Researcher: The target is a bacterial PIN domain-containing protein. Its site mixes greasy helix and strand side chains with a loop of polar groups and backbone, so a nanobody must cover nonpolar surface without stranding hydrogen-bonding partners.

Target: MIYFLDTSYLVALTHSRDQFHQEAVSISKTLIQPIRLVTTSAVLMEFANMLSSPHLRGKAFNYIQLLKNDIHTEIVCVSEEQFESGLIMFGKYHDKEWGLVDCLSFLVMKEKGITLALTSDDHFEQAGFTTLLQL

Starting nanobody: QVQLVESGGGLVQAGGSLRLSCAASGFTISDYPMYWYRQAPGKEREWVAAIAADGSQTRYADSVKGRFTISRDNAKNTVYLQMNSLKPEDTAVYYCNVRGTVLMLDRIDYWGQGTQVTVSA

Predicted starting complex, target first:
Amino acid sequence: MIYFLDTSYLVALTHSRDQFHQEAVSISKTLIQPIRLVTTSAVLMEFANMLSSPHLRGKAFNYIQLLKNDIHTEIVCVSEEQFESGLIMFGKYHDKEWGLVDCLSFLVMKEKGITLALTSDDHFEQAGFTTLLQL
Amino acid sequence: QVQLVESGGGLVQAGGSLRLSCAASGFTISDYPMYWYRQAPGKEREWVAAIAADGSQTRYADSVKGRFTISRDNAKNTVYLQMNSLKPEDTAVYYCNVRGTVLMLDRIDYWGQGTQVTVSA
């Protein structure tokens, strides 16, 4: 199974007071190997920025290092070409609230044939993907 | 210290049944997926079965599907492998394993010592 790992899931796992913390932990315990994870450098930047306070930044740093060192996790470094394609998508869908990071994520998922996302963000369902984080 | 202790192995004739147990100490299995592997002499260790932390999902290697059942008793901190319709090719040392994915904050990867299963023709 290949899953796209989104910012909201990373925050849910690492921030114990996050609304989705318990659900994210529970879902993570149901995933049995082999699994592959894909995320982007843009997602990791967004995650780190959200956890930049003094008492959270160490946890974010350690988790990013864990992801970087995991052989079953691919971190896609966003290319100039991907950035431009994402920006075009961002500007195209006037009726959506999709952020640029979301648009980059959707393009990476489409390119790699990934349909499953670890996220609480309903934008992924709007884009036609299946999300695992539940209420 | 994390410890996994397998038991219930032995000699059985083809068509017979065995139930393996894996008793865990030093951690609570309810927080982790659990796995069975086996290794026949001269062969690579191969995956046999997996069970999610809450027991909601199980997976089996094609070679054992329909014959083997993985289960867990979180109150006893123990995982089981019920092996039915045993074949000579099931002869191996069976290992219990616990490991988390990167999605689990407390990553562990630990193996038991193994229990020998021998299936005679």
């Amino acid at each position: 199974m290949i899953y796209f790992l989104d910012t909201s899931y990373l925050v849910a796992l690492t921030h114990s007071r996050d609304q989705f913390h318990q659900e994210a932990v529970s879902i993570s315990k149901t995933l049995i190997q082999p699994i592959r994870l894909v995320t982007t450098s843009a997602v990791l930047m967004e995650f780190a920025n959200m956890l930049s306070s003094p008492h959270l930044r160490g946890k974010a740093f350690n988790y990013i290092q864990l992801l970087k060192n995991d052989i079953h996790t691919e971190i896609v470094c966003v290319s100039e070409e991907q950035f431009e394609s994402g920006l075009i998508m961002f500007g195209k869908y006037h009726d959506k609230e999709w952020g640029l990071v979301d648009c980059l994520s959707f393009l990476v998922m489409k390119e790699k044939g990934i349909t499953l996302a670890l996220t609480s963000d309903d934008h992924f369902e709007q884009a036609g993907f299946t999300t695992l984080l539940q209420l | 210290q994390v410890q996994l202790v397998e038991s219930g192995g032995g000699l059985v004739q083809a068509g017979g049944s065995l139930r393996l147990s894996c008793a865990a100490s030093g951690f609570t299995i309810s927080d982790y997926p659990m796995y069975w592997y086996r290794q026949a002499p001269g062969k690579e260790r191969e995956w046999v079965a997996a069970i999610a932390a809450d027991g909601s999902q199980t997976r089996y290697a094609d070679s054992v599907k329909g014959r083997f059942t993985i289960s867990r008793d979180n109150a006893k901190n123990t995982v089981y492998l019920q092996m039915n319709s045993l074949k000579p090719e099931d002869t191996a040392v069976y290992y219990c394993n616990v490991r988390g994915t990167v999605l689990m904050l407390d990553r562990i990867d630990y193996w038991g010592q193994g229990t020998q299963v021998t299936v005679s023709a």

Where does it sit?

Modeller: Every structure and outcome here is computed, not measured. Numbering is sequential along each chain, not an antibody scheme. The binder's CDR1 and CDR2 lie along the target from Lys29 to Pro34, while CDR3 reaches nonpolar residues including the target's Leu5, Leu13, Leu37 and Tyr63. Each mutant is compared with the reference, the best design so far.

Researcher: What does Y35W in CDR1 do?

Modeller: Predicted affinity is much lower. The binder's Tyr35 hydrogen-bonds to the backbone of the target's Gln33. Tryptophan rests against Ile32 and Gln33 but loses that bond, and the binder's Thr101 leaves Gln33. The larger ring may fit poorly here.

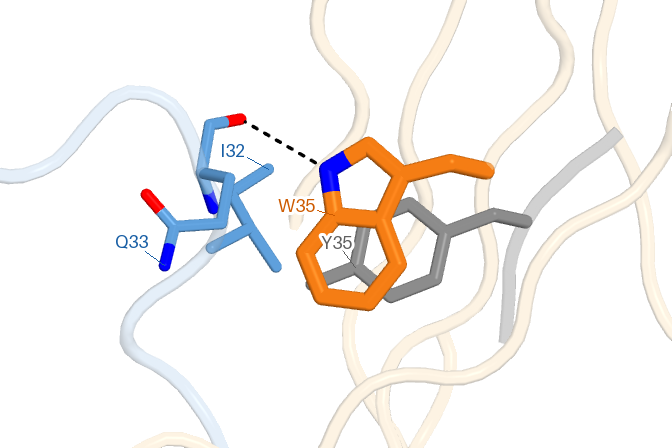
Y35W beside the target's Ile32 and Gln33, with the old side chain gray, the new one orange and target residues blue. Dashes in these pictures mark polar contacts in a single prediction; the discussion ignores those that don't recur across predictions.

Researcher: And Y35D?

Modeller: It is expected to enhance affinity, and becomes the reference. Aspartate also gives up the backbone bond, so that bond seems dispensable. It still touches the target's Gln33, and the binder's Trp47, Gln57 and Met104 gain contacts with Gln33, Ile32 and Lys29 respectively, although Thr101 and Leu103 lose some contact. A short side chain may let its neighbours settle closer.

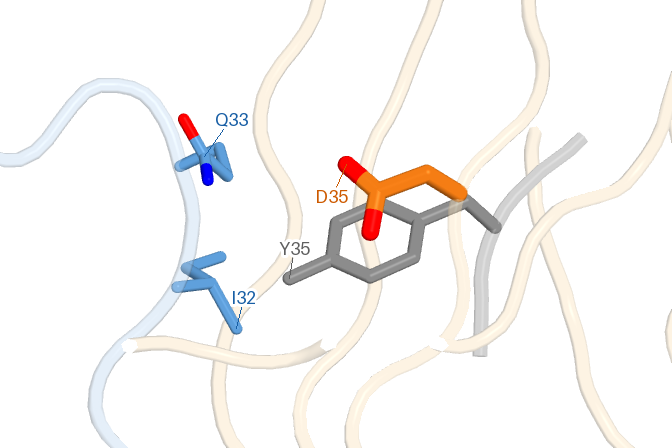
Y35D with the target's Ile32 and Gln33.

Researcher: What about L103I in CDR3?

Modeller: This mutant scores below the reference. Isoleucine keeps leucine's contacts with the target's Leu5, Leu13 and Leu37, and adds Leu31 and a backbone hydrogen bond to Ser28. However, the binder's Arg59 loses its bond to the target's Pro34 backbone, and Met104 leaves Lys29. Branching nearer the backbone may shift the binder.

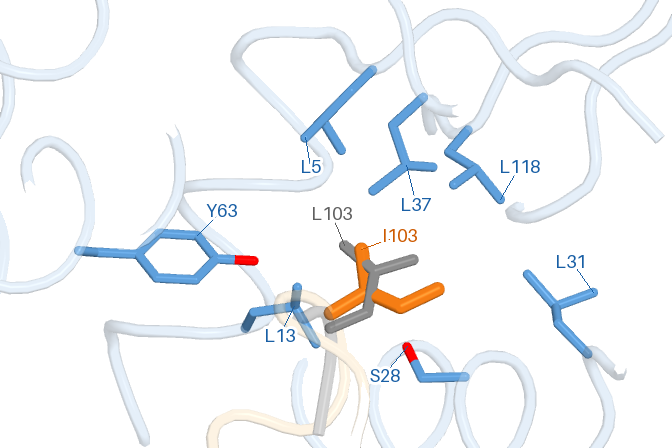
L103I among target residues including Leu5, Leu13, Ser28, Leu31 and Leu37.

Researcher: How does R59M in CDR2 fare?

Modeller: Predicted affinity is about the same, so arginine stays. It hydrogen-bonds to the backbone of the target's Ile32 and Pro34. Methionine touches both residues without those bonds, suggesting that they add little net benefit.

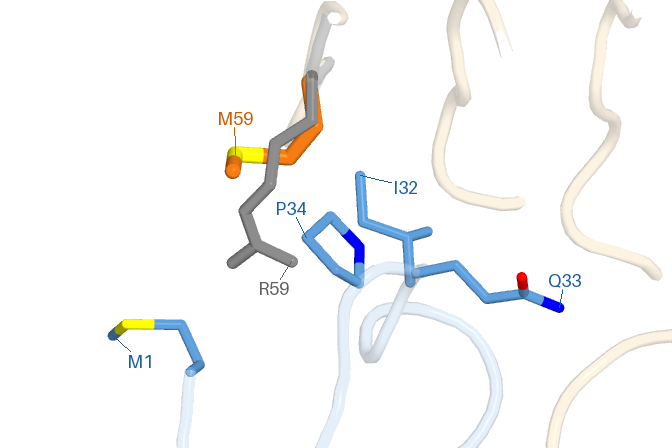
R59M near the target's Ile32, Gln33 and Pro34.

Researcher: What if D31A, I51N and L105W come together?

Modeller: The modelled interface deteriorates severely, and the binder cannot be placed reliably. In the reference, its Asp31 forms a salt bridge with the target's Lys29, while Ile51 and Leu105 only graze Ile32 and Leu13. Alanine cannot make that bridge, but any of the substitutions could be responsible.

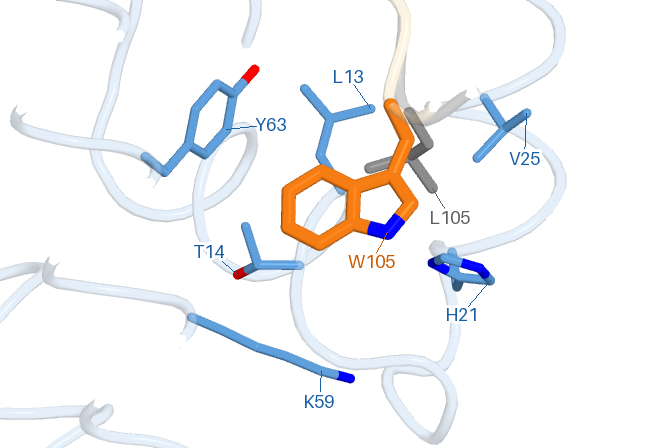
L105W with target residues including Leu13, Lys59 and Tyr63.

Researcher: And L105Y alone?

Modeller: It is expected to reduce affinity. Where the CDR3 leucine skims the target's Leu13, tyrosine lies against Tyr63 and Leu66. The binder's Leu103 regains the target's Leu118, but Arg59 loses its bond to Pro34. These contacts do not clearly explain the decline.

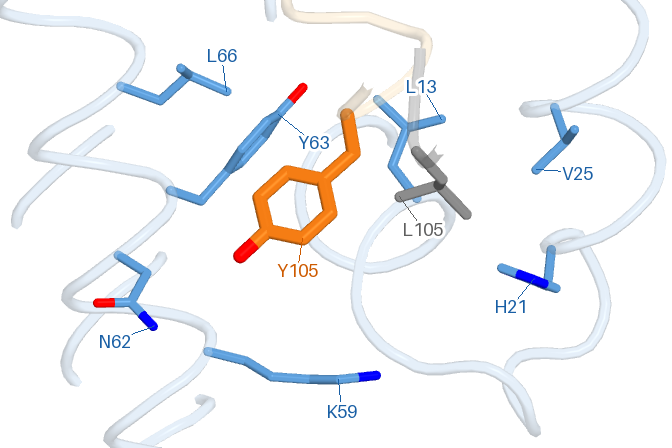
L105Y near the target's Leu13, Tyr63 and Leu66.

Researcher: What happens with D35N?

Modeller: It scores level with the reference, which keeps aspartate. Asparagine turns a simple contact with the target's Gln33 into a hydrogen bond. The two side chains are similar in size, so compactness probably matters more here than charge.

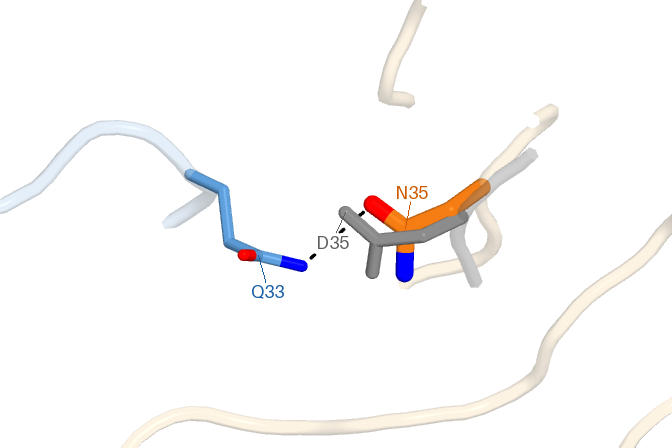
D35N beside the target's Gln33.

Researcher: And R99F in CDR3?

Modeller: The modelled interface improves, and this mutant is the new reference. Arginine has no consistent partner on the target, whereas phenylalanine meets Ile32, Gln33 and Ile35. The binder's Gln57 also gains a hydrogen bond to the target's Thr30 backbone. The ring plausibly covers nonpolar surface that a flexible, charged side chain leaves unused.

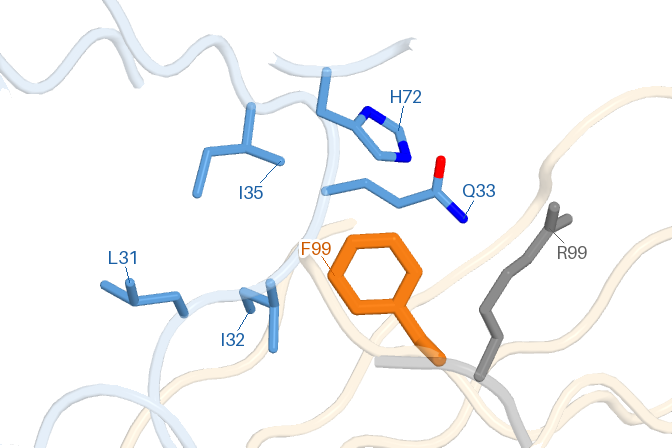
R99F with target residues including Ile32, Gln33 and Ile35.

Researcher: What does R59N do?

Modeller: Predicted affinity hardly moves, and the reference stands. Arginine here bonds to the target backbone at Ile32, Gln33 and Pro34. Asparagine keeps only the Gln33 bond but still touches the other two residues. The binder's Pro33 gains contact with Ile32, while Gln57 loses its Thr30 bond. As with methionine, covering this loop seems to suffice.

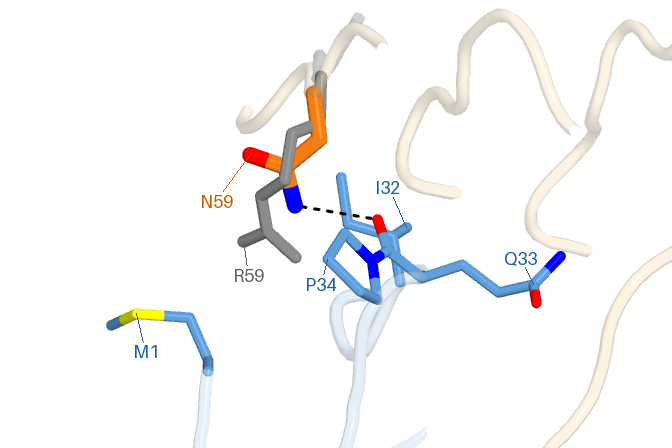
R59N near the target's Met1, Ile32, Gln33 and Pro34.

Researcher: How about Q57S in CDR2?

Modeller: The modelled interface is about as good, so glutamine remains. The shorter serine gives up the bond to the target's Thr30 backbone and only brushes Thr30 and Ile32. Glutamine's contacts therefore appear optional.

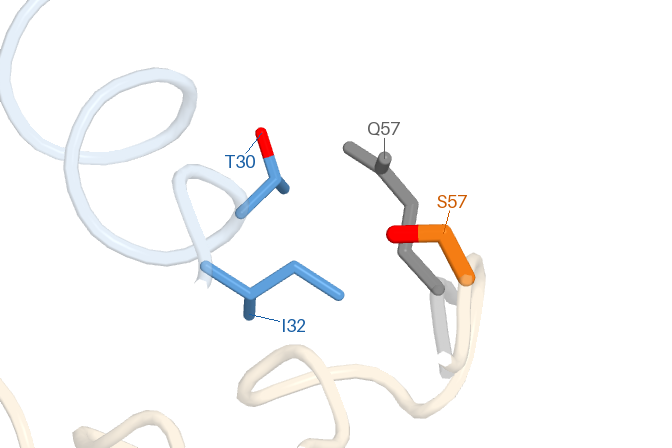
Q57S beside the target's Thr30 and Ile32.

Researcher: What about T58I, R59N and M104Q together?

Modeller: This mutant scores above the reference and replaces it. The binder's position 58 grazes the target's Ile32 both before and after. Asn59 again keeps just the bond to Gln33, and Gln104 touches Ser28 and Lys29 more lightly than methionine does. The binder's Leu103 gains a backbone hydrogen bond to Ser28 and its Pro33 meets Ile32, while Gln57 loses its Thr30 bond. R59N alone is neutral, so the gain presumably involves the other substitutions or the combination, but none can be singled out.

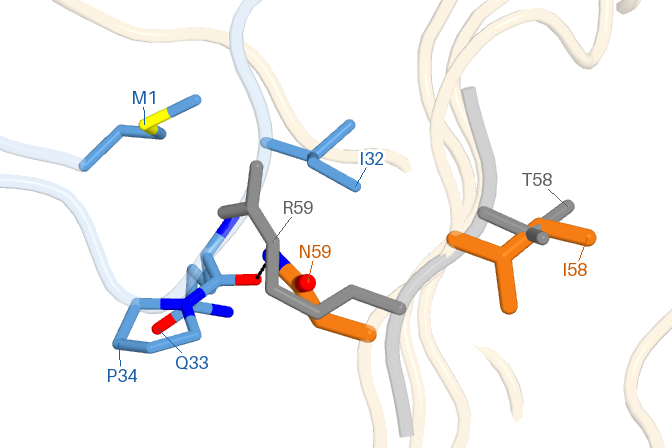
R59N and T58I with the target's Met1, Ile32, Gln33 and Pro34.

Researcher: And P33A, D35R and S56F?

Modeller: Together they are expected to reduce affinity sharply. The binder's Pro33 rests against the target's Lys29 and Ile32, whereas alanine only grazes Leu31. Arg35 still hydrogen-bonds to Gln33, and Phe56 finds no lasting partner where serine skims Thr30. The binder's Tyr37 loses its bond to Gln33, and Ala53 its backbone bond to Lys29. The hold on this stretch seems to loosen, though the cause is not isolated.

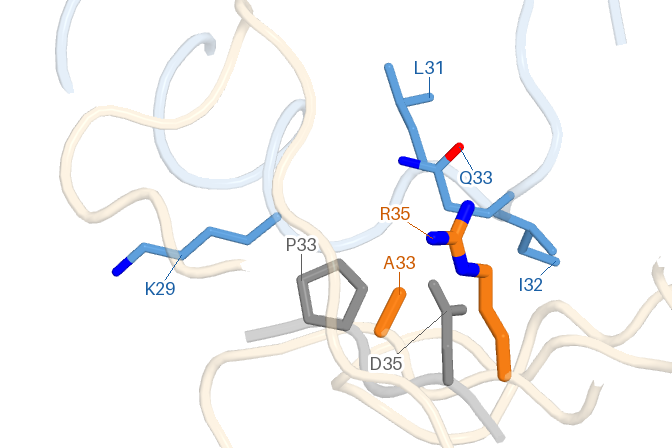
P33A and D35R near the target's Lys29, Leu31, Ile32 and Gln33.

Researcher: What comes of D31E, D35N and D54G?

Modeller: Predicted affinity is far lower. The binder's Glu31 keeps the salt bridge to the target's Lys29, but Asn35 loses the Gln33 bond, and Gly54 loses aspartate's light contact with Thr30. The binder's Pro33 leaves Lys29 and Phe99 leaves Ile32. D35N is neutral on an earlier reference, which casts suspicion on the other two without settling it.

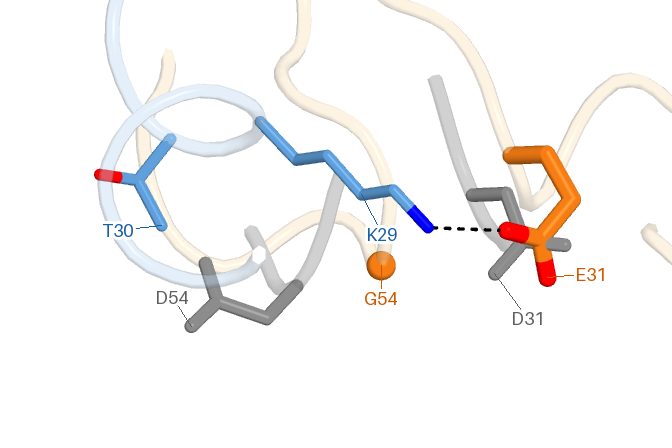
D31E and D54G with the target's Lys29 and Thr30.

Researcher: How does L103F compare?

Modeller: It scores below the reference. Phenylalanine keeps the target's Tyr9, Leu13 and Leu37 and adds Leu31, but loses Leu5 and the backbone bond to Ser28. The binder's Phe99 and Leu105 gain contacts, while Thr101 leaves the target's Ile35. Taken with isoleucine, this suggests that the pocket prefers leucine's shape, and that being nonpolar is not enough.

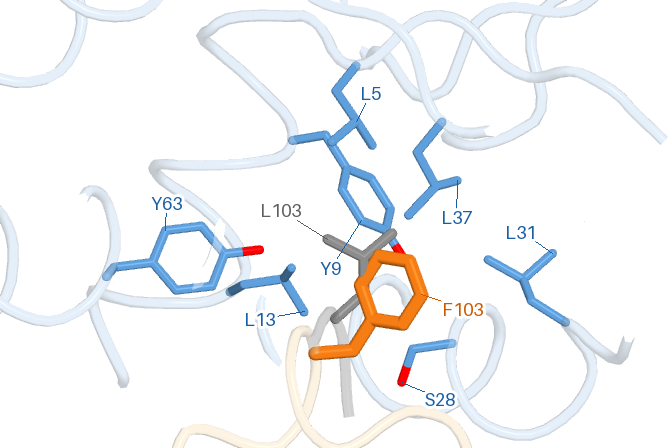
L103F among target residues including Leu5, Tyr9, Leu13, Ser28 and Leu37.

Researcher: What about P33L in CDR1?

Modeller: The modelled interface deteriorates greatly, with no trustworthy placement of the binder. Proline sits against the target's Lys29 and Ile32, and its compact ring restricts the backbone. Leucine may disturb both the fit and the shape of CDR1.

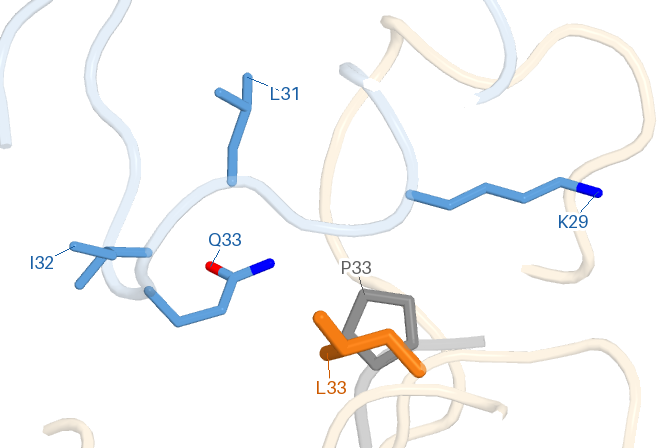
P33L with the target's Lys29, Leu31, Ile32 and Gln33.

Researcher: And D54T in CDR2?

Modeller: Predicted affinity is much lower. Aspartate only skims the target's Thr30, and threonine has no steady contact. Yet the binder's Ala53 loses its backbone bond to the target's Lys29, and Pro33 leaves that residue too, although Gln104 moves against Ser28 and Lys29. Asp54 may support the CDR2 turn, which would also fit the mutant containing glycine there.

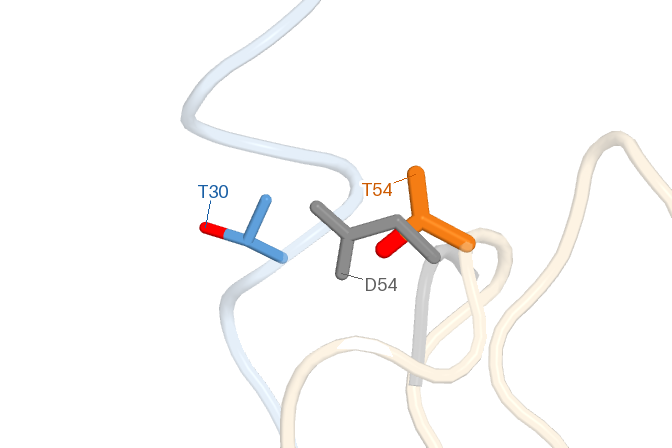
D54T beside the target's Thr30.

Researcher: Which design is best overall?

Modeller: The one carrying Y35D, T58I, R59N, R99F and M104Q. It scores far above the start, and its interface is predicted with confidence.

Final nanobody: QVQLVESGGGLVQAGGSLRLSCAASGFTISDYPMDWYRQAPGKEREWVAAIAADGSQINYADSVKGRFTISRDNAKNTVYLQMNSLKPEDTAVYYCNVFGTVLQLDRIDYWGQGTQVTVSA

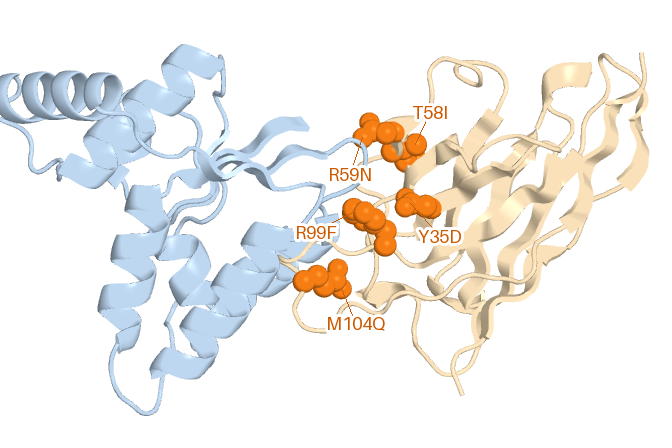
The whole final complex, with the target pale blue, the binder pale orange and side chains that differ from the start as orange spheres.

Researcher: So what does this target want from a binder?

Modeller: The predictions favor a close fit along the target from Lys29 to Pro34. In the binder, that means rigid Pro33, a short polar residue at 35 and a nonpolar ring at 99. They also favor keeping Asp54 and the hold of Asp31 and Ala53 on the target's Lys29, though those last two are never varied alone. In CDR3, Leu103 suits the pocket formed by the target's Leu5, Tyr9, Leu13 and Leu37, while Val102 bonds through its backbone to Tyr63. Binder positions 57 and 59 are tolerant.

The predictions argue against tryptophan at 35, leucine at 33, threonine at 54, isoleucine or phenylalanine at 103, and tyrosine at 105. Extra contacts alone do not raise predicted affinity, and a residue that hardly touches the target may still position those that do.